User: What surface does this nanobody cover on its target, the DUF4145 domain-containing protein from the Bacillus cereus group?

Expert: It covers a mostly helical face, where hydrophobic side chains lie among charged ones. All structures here are modelled, and every verdict on binding is a prediction from a computed interface score.

User: These are the sequences, numbered sequentially rather than by an antibody scheme.

Target: MLKFKEIQINNKGRKNKVKYSYEELLDNFTKDLLNAEPMYIVIKGHLYVEYYMRELLEAVVEKPQYMPNLNFANKVKWLATLDVIDEKTKNALEAINKLRNNYAHELMLKLTLDDIHKFIQKFSREDQEVIKGKVKERGAEEDRQLHYAFILIFARLSGILDFRVQKKSIE

Starting nanobody: QVQLVESGGALVQPGGSLRLSCAASGFTFENGIMRWYRQAPGKEREWVAGMFLYFGYTSYEDSVKGRFTISRDDARNTVYLQMNSLKPEDTAVYYCNVGKKEDYWGQGTQVTVSS

Here is the predicted structure of the unmutated complex.
Amino acid sequence: MLKFKEIQINNKGRKNKVKYSYEELLDNFTKDLLNAEPMYIVIKGHLYVEYYMRELLEAVVEKPQYMPNLNFANKVKWLATLDVIDEKTKNALEAINKLRNNYAHELMLKLTLDDIHKFIQKFSREDQEVIKGKVKERGAEEDRQLHYAFILIFARLSGILDFRVQKKSIE
Amino acid sequence: QVQLVESGGALVQPGGSLRLSCAASGFTFENGIMRWYRQAPGKEREWVAGMFLYFGYTSYEDSVKGRFTISRDDARNTVYLQMNSLKPEDTAVYYCNVGKKEDYWGQGTQVTVSS
């Protein structure tokens, strides 16, 4: 059983909130979802991405204790407003939220390969090539583009959080 | 049991180049965040650069951007720091670190930039 060490970002004074390392979340994501049905990937992946968006906002906001509870869409808007994420990342996050919300309002919860391709096309061309490269590297089926797209985004958000904290500690 | 071993530090003249290595073991390499830090005498350890190994995402401290480059060799579980256009202010002990629930550090490797 792994023991958790708090990521040194800015959690002084927070209540008894469990923090997860990037490596642990990536390991859990891959174990839970390697062979998962696509809709389950969307539901869980959306939660992982939102976790990092919350951590980012708490790290960059001067007085996070006064922040209201924000839904996913508003977290994306604020991260963009604060220049924490770039346009391609904002668009990917919006696509992630739309995908999850569309299927949360439908009685038919089947996600087709065509649905996955349409989703991936909302990503920047560079990001699409990274995702396809990972599928090829792992010898995975094409529907696993969905899996690697979520990993790409939460890894990017985790990287922004980590490097931003490191830069701030220099100044 | 994570182990990190830095190597490649040397004495070089201003404007010279060095490549540092950080050989890693004891964790799933591709799932790691590898970071380079440096510590000059009498100063606190400072972050220099980092790499998210899963997708190769990198970031650099502003004073080294354009001069330093992180790369990797997955077959050897090794991360490199290519340092070009070295300046006297780059003189420090350089450490690699993997960001996990426990911070793991190497022993460090001395880089000295002097005439």

The first step edits the binder with G to E at position 32, Y to F at position 54 and F to S at position 55. What happens?

Expert: Predicted affinity falls, and the starting design remains the incumbent. Originally, G32 in CDR1 grazes target E23, while Y54 and F55 in CDR2 cover a patch including target K134 and I151. The variant has no reliable modelled placement. Losing a ring or adding an acid near E23 could hurt, but the edits cannot be separated.

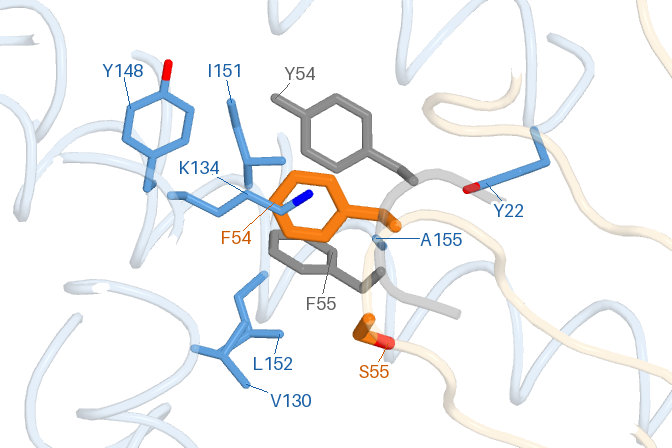
Y to F at position 54 and F to S at position 55 near target K134 and I151, with old side chains gray, new ones orange and target residues blue. Each close-up shows one of several predicted models, with close polar atoms joined by dashes; a bond that most other predictions lack is treated as absent in the text.

User: What about S to H at position 59?

Expert: The modelled interaction gets stronger, so H59 is kept. In CDR2, serine only brushes target F163, whereas histidine rests against it. That ring contact probably outweighs the loss of binder Y37 and W47 contacts with target Q166.

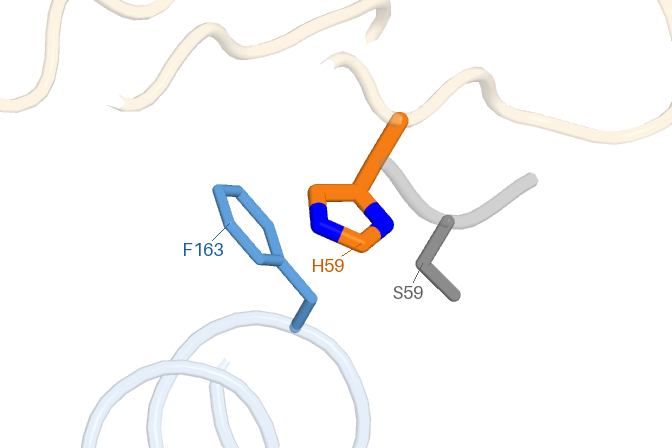
S to H at position 59 beside target F163.

User: And G to A at position 32?

Expert: The predicted effect is positive, and A32 joins the incumbent. The added methyl turns a glancing touch on target E23 into close contact, plausibly filling a small gap, although binder G99 loses its backbone hydrogen bond to E23.

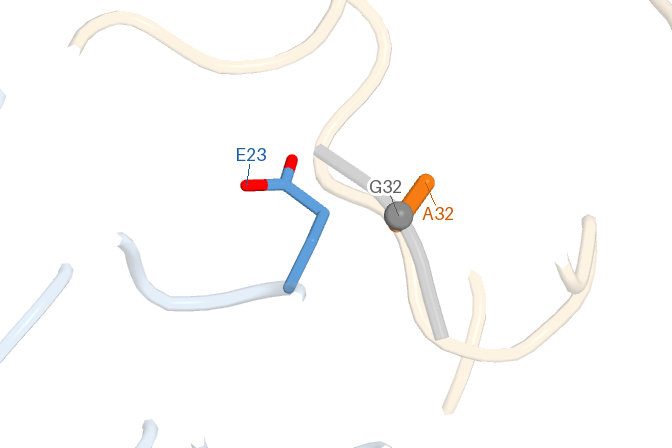
G to A at position 32 beside target E23.

User: How does G to D at position 99 fare?

Expert: It is inferior by the score. This CDR3 glycine skims target E23. Aspartate makes only faint contacts with target Q8, N11, S21 and E23, while the binder shifts and its Y54 leaves target R138. An acid may sit poorly near E23.

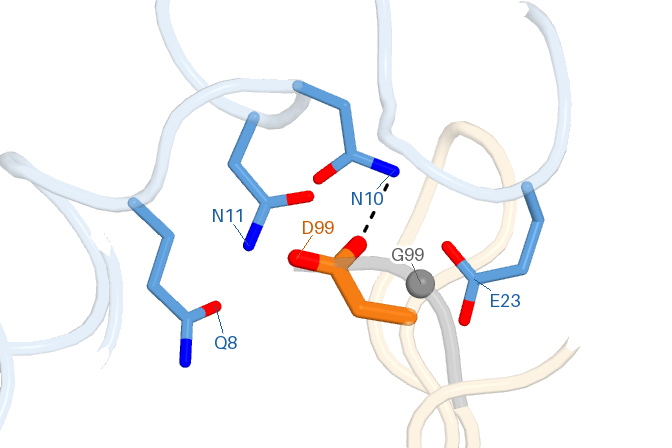
G to D at position 99 near target Q8, N11 and E23.

User: What does Y to I at position 54 do?

Expert: Predicted affinity falls sharply. Tyrosine reaches target L26, K134, R138, Y148 and I151. Isoleucine retains only L26 and the backbone hydrogen bond to K134, suggesting that a short, branched side chain cannot span this patch.

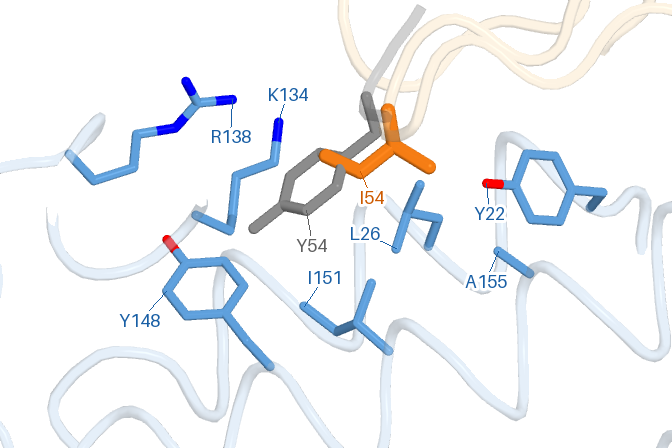
Y to I at position 54 among target L26, K134, R138, Y148 and I151.

User: Suppose L to V at position 53, Y to I at position 54 and G to D at position 99 come together?

Expert: The modelled interaction gets much weaker. Position 53 in CDR2 has no stable target contact with either residue, and D99 only skims target S21 and E23. The binder shifts, and I54 holds target L26 and I151 but lacks tyrosine's reach to R138 and Y148, echoing its loss alone.

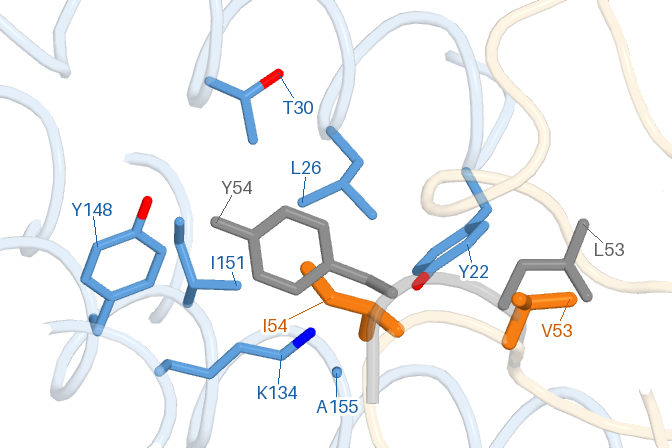
L to V at position 53 and Y to I at position 54 near target L26, K134 and I151.

User: And G to D at position 99 with E to G at position 102?

Expert: The predicted effect is negative. D99 again hardly meets the target, and position 102 in CDR3 makes no lasting contact before or after. Removing that nearby binder acid does not rescue the aspartate.

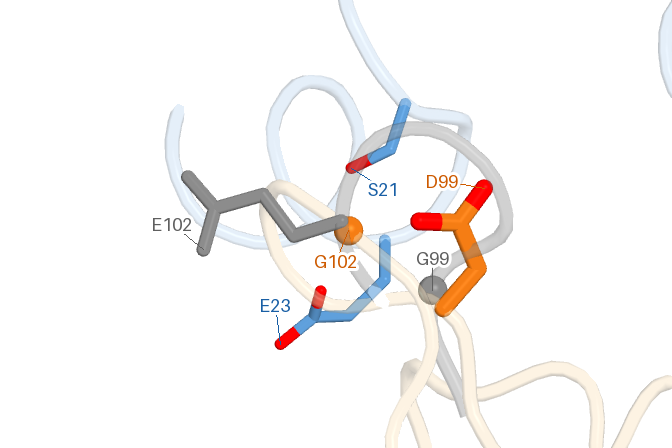
G to D at position 99 and E to G at position 102 near target S21 and E23.

User: What comes of I to Y at position 33?

Expert: Predicted affinity drops. In CDR1, tyrosine preserves isoleucine's contact with target Y22 and backbone bond to E23, and adds a hydrogen bond to D162. However, binder W47 loses target F163 and binder F55 loses target A155, so the extra bulk may unsettle other contacts.

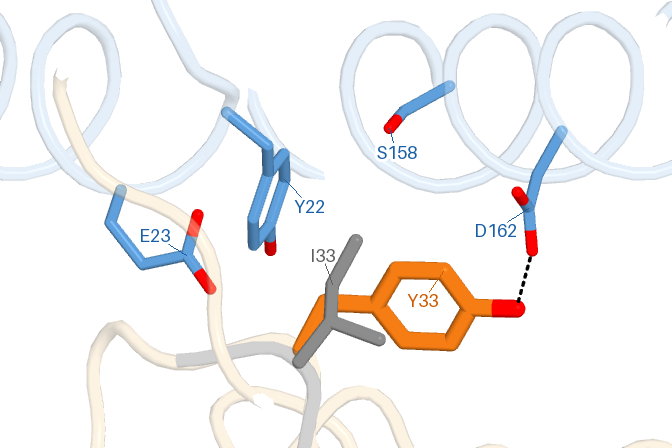
I to Y at position 33 near target Y22, E23 and D162.

User: How about N to R at position 31?

Expert: The variant is inferior by the score. This CDR1 residue still touches target L26, and its hydrogen bond to D27 becomes a salt bridge. Yet binder A32 loses target E23 and binder F52 loses target A155, perhaps the price of accommodating a long side chain.

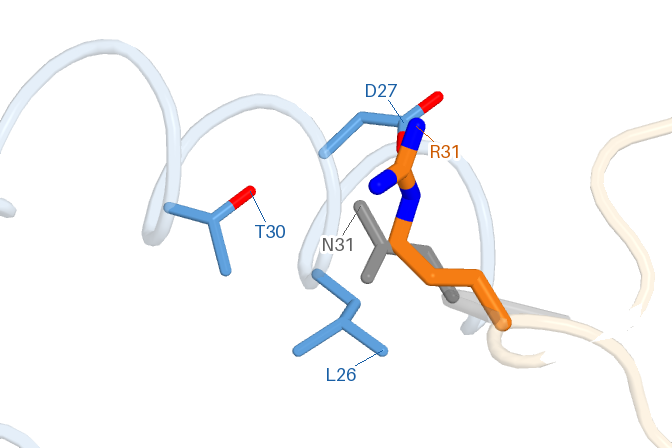
N to R at position 31 beside target L26 and D27.

User: What if L to V at position 53 accompanies Y to I at position 54?

Expert: The modelled interaction weakens. V53 finds no steady partner, the binder moves, and I54 again misses target R138 and Y148. The missing ring is the likely cause.

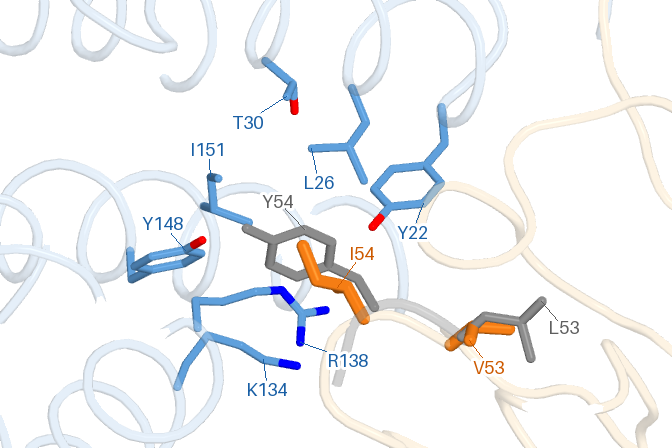
L to V at position 53 and Y to I at position 54 near target L26, R138 and Y148.

User: And Y to I at position 54 with G to D at position 99?

Expert: The predicted effect is strongly negative. Of tyrosine's contacts, only the backbone bond to target K134 survives, and D99 brings its negative charge close to target E23. Both plausibly contribute.

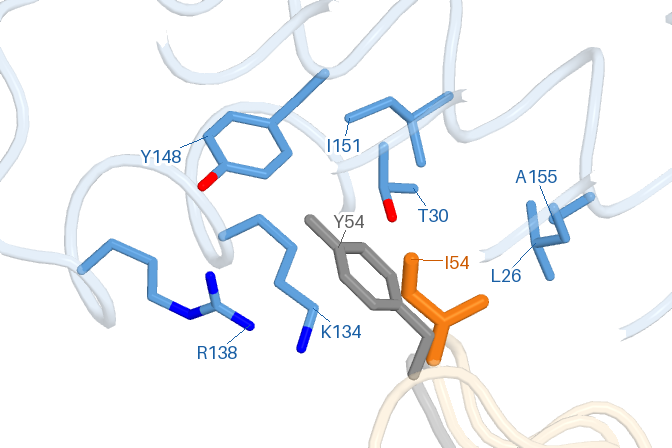
Y to I at position 54 near target L26, K134 and I151.

User: What about F to L at position 52, L to V at position 53 and G to D at position 99?

Expert: Predicted affinity rises, and all three enter the incumbent. In CDR2, leucine keeps phenylalanine's contacts with target Y22, A155, S158 and G159, while V53 and D99 contribute little directly. Binder I33, R35 and W47 gain contacts with target D162, Q166 and I170 respectively, though A32 and I33 lose their hold on target E23. A smaller residue 52 may let the binder settle differently, but no edit is isolated, and D99 evidently depends on context.

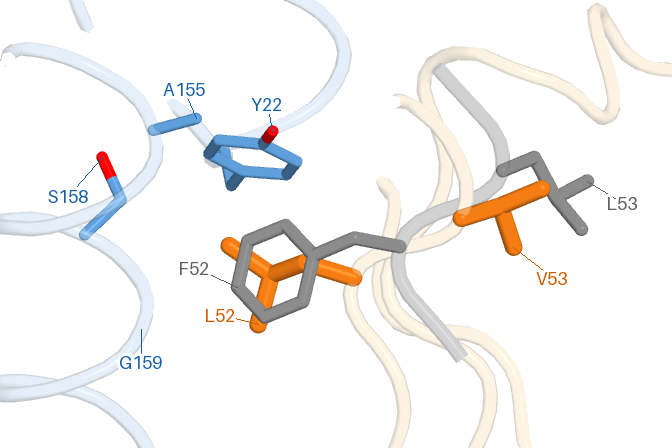
F to L at position 52 and L to V at position 53 near target Y22, A155, S158 and G159.

User: How do L to V at position 52 and E to G at position 102 compare?

Expert: The pair is superior by the score and is carried forward. Valine keeps target Y22 and A155 but releases S158 and G159, and position 102 still has no steady contact. Binder H59 trades its hydrogen bond to the backbone of target G159 for one to D162. That rearrangement may help, though credit cannot be divided between the edits.

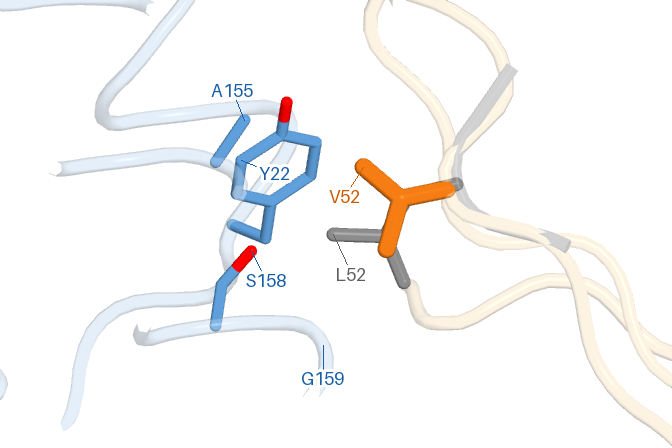
L to V at position 52 near target Y22, A155, S158 and G159.

User: And H to S at position 59 with K to Y at position 100?

Expert: The modelled interaction gets weaker. Serine touches target F163 but gives up histidine's bond to D162. In CDR3, tyrosine lies against target E23 without lysine's salt bridge. Either loss could matter.

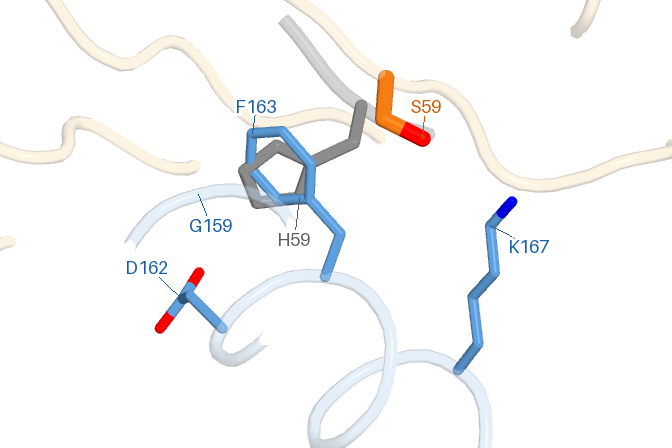
H to S at position 59 near target D162 and F163.

User: What does I to F at position 33 do?

Expert: Predicted affinity falls steeply. Phenylalanine keeps target Y22 and D162 and adds G159, while binder H59 loses its close fit against D162. As with tyrosine, crowding is plausible, but the contacts do not explain so large a drop.

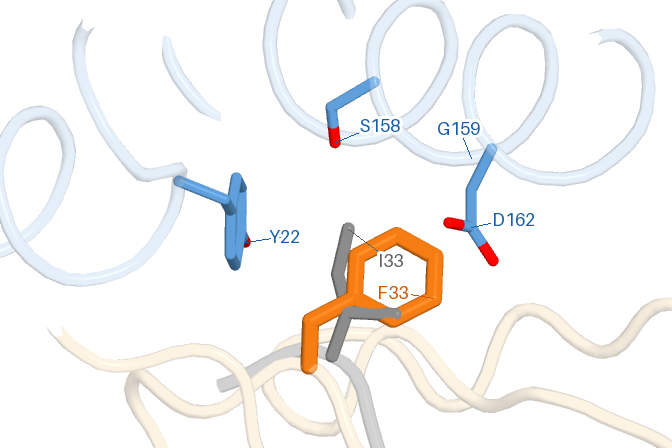
I to F at position 33 near target Y22, G159 and D162.

User: Which design comes out best?

Expert: The incumbent, carrying A32, V52, V53, H59, D99 and G102, is far superior to the start by the score and has a confidently predicted interface.

Final nanobody: QVQLVESGGALVQPGGSLRLSCAASGFTFENAIMRWYRQAPGKEREWVAGMVVYFGYTHYEDSVKGRFTISRDDARNTVYLQMNSLKPEDTAVYYCNVDKKGDYWGQGTQVTVSS

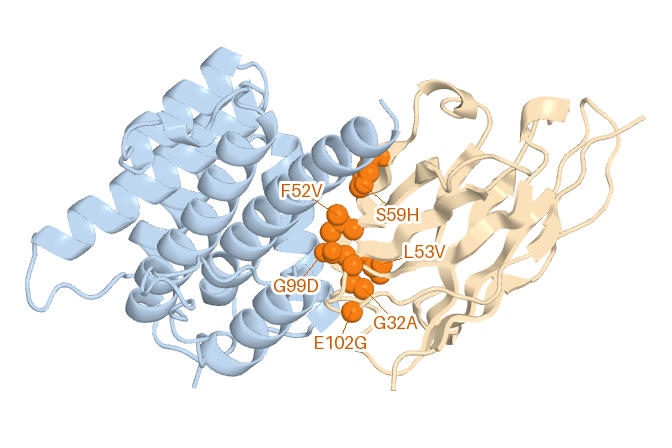
The final complex, with the target pale blue, the binder pale orange and side chains that differ from the start as orange spheres.

User: So what does this target want from a binder?

Expert: The predictions favor aromatic binder residues Y54 and F55 over the patch around target L26, K134 and I151, and compact aliphatic residues at binder positions 33 and 52 against target Y22. They favor alanine at binder position 32, and histidine at 59 beside target D162 and F163.

Around this core, the model pairs binder E30, R35, D62 and K100 with oppositely charged target R138, D162, K167 and E23. Binder N31 hydrogen-bonds to target D27, and framework Y37 and W47 cover the area around target Q166.

The predictions disfavor isoleucine at binder position 54, aromatic rings at 33 and arginine at 31, even when a new bond forms. Aspartate at 99 appears in an improved design only alongside a smaller residue at 52, so it should not be copied alone.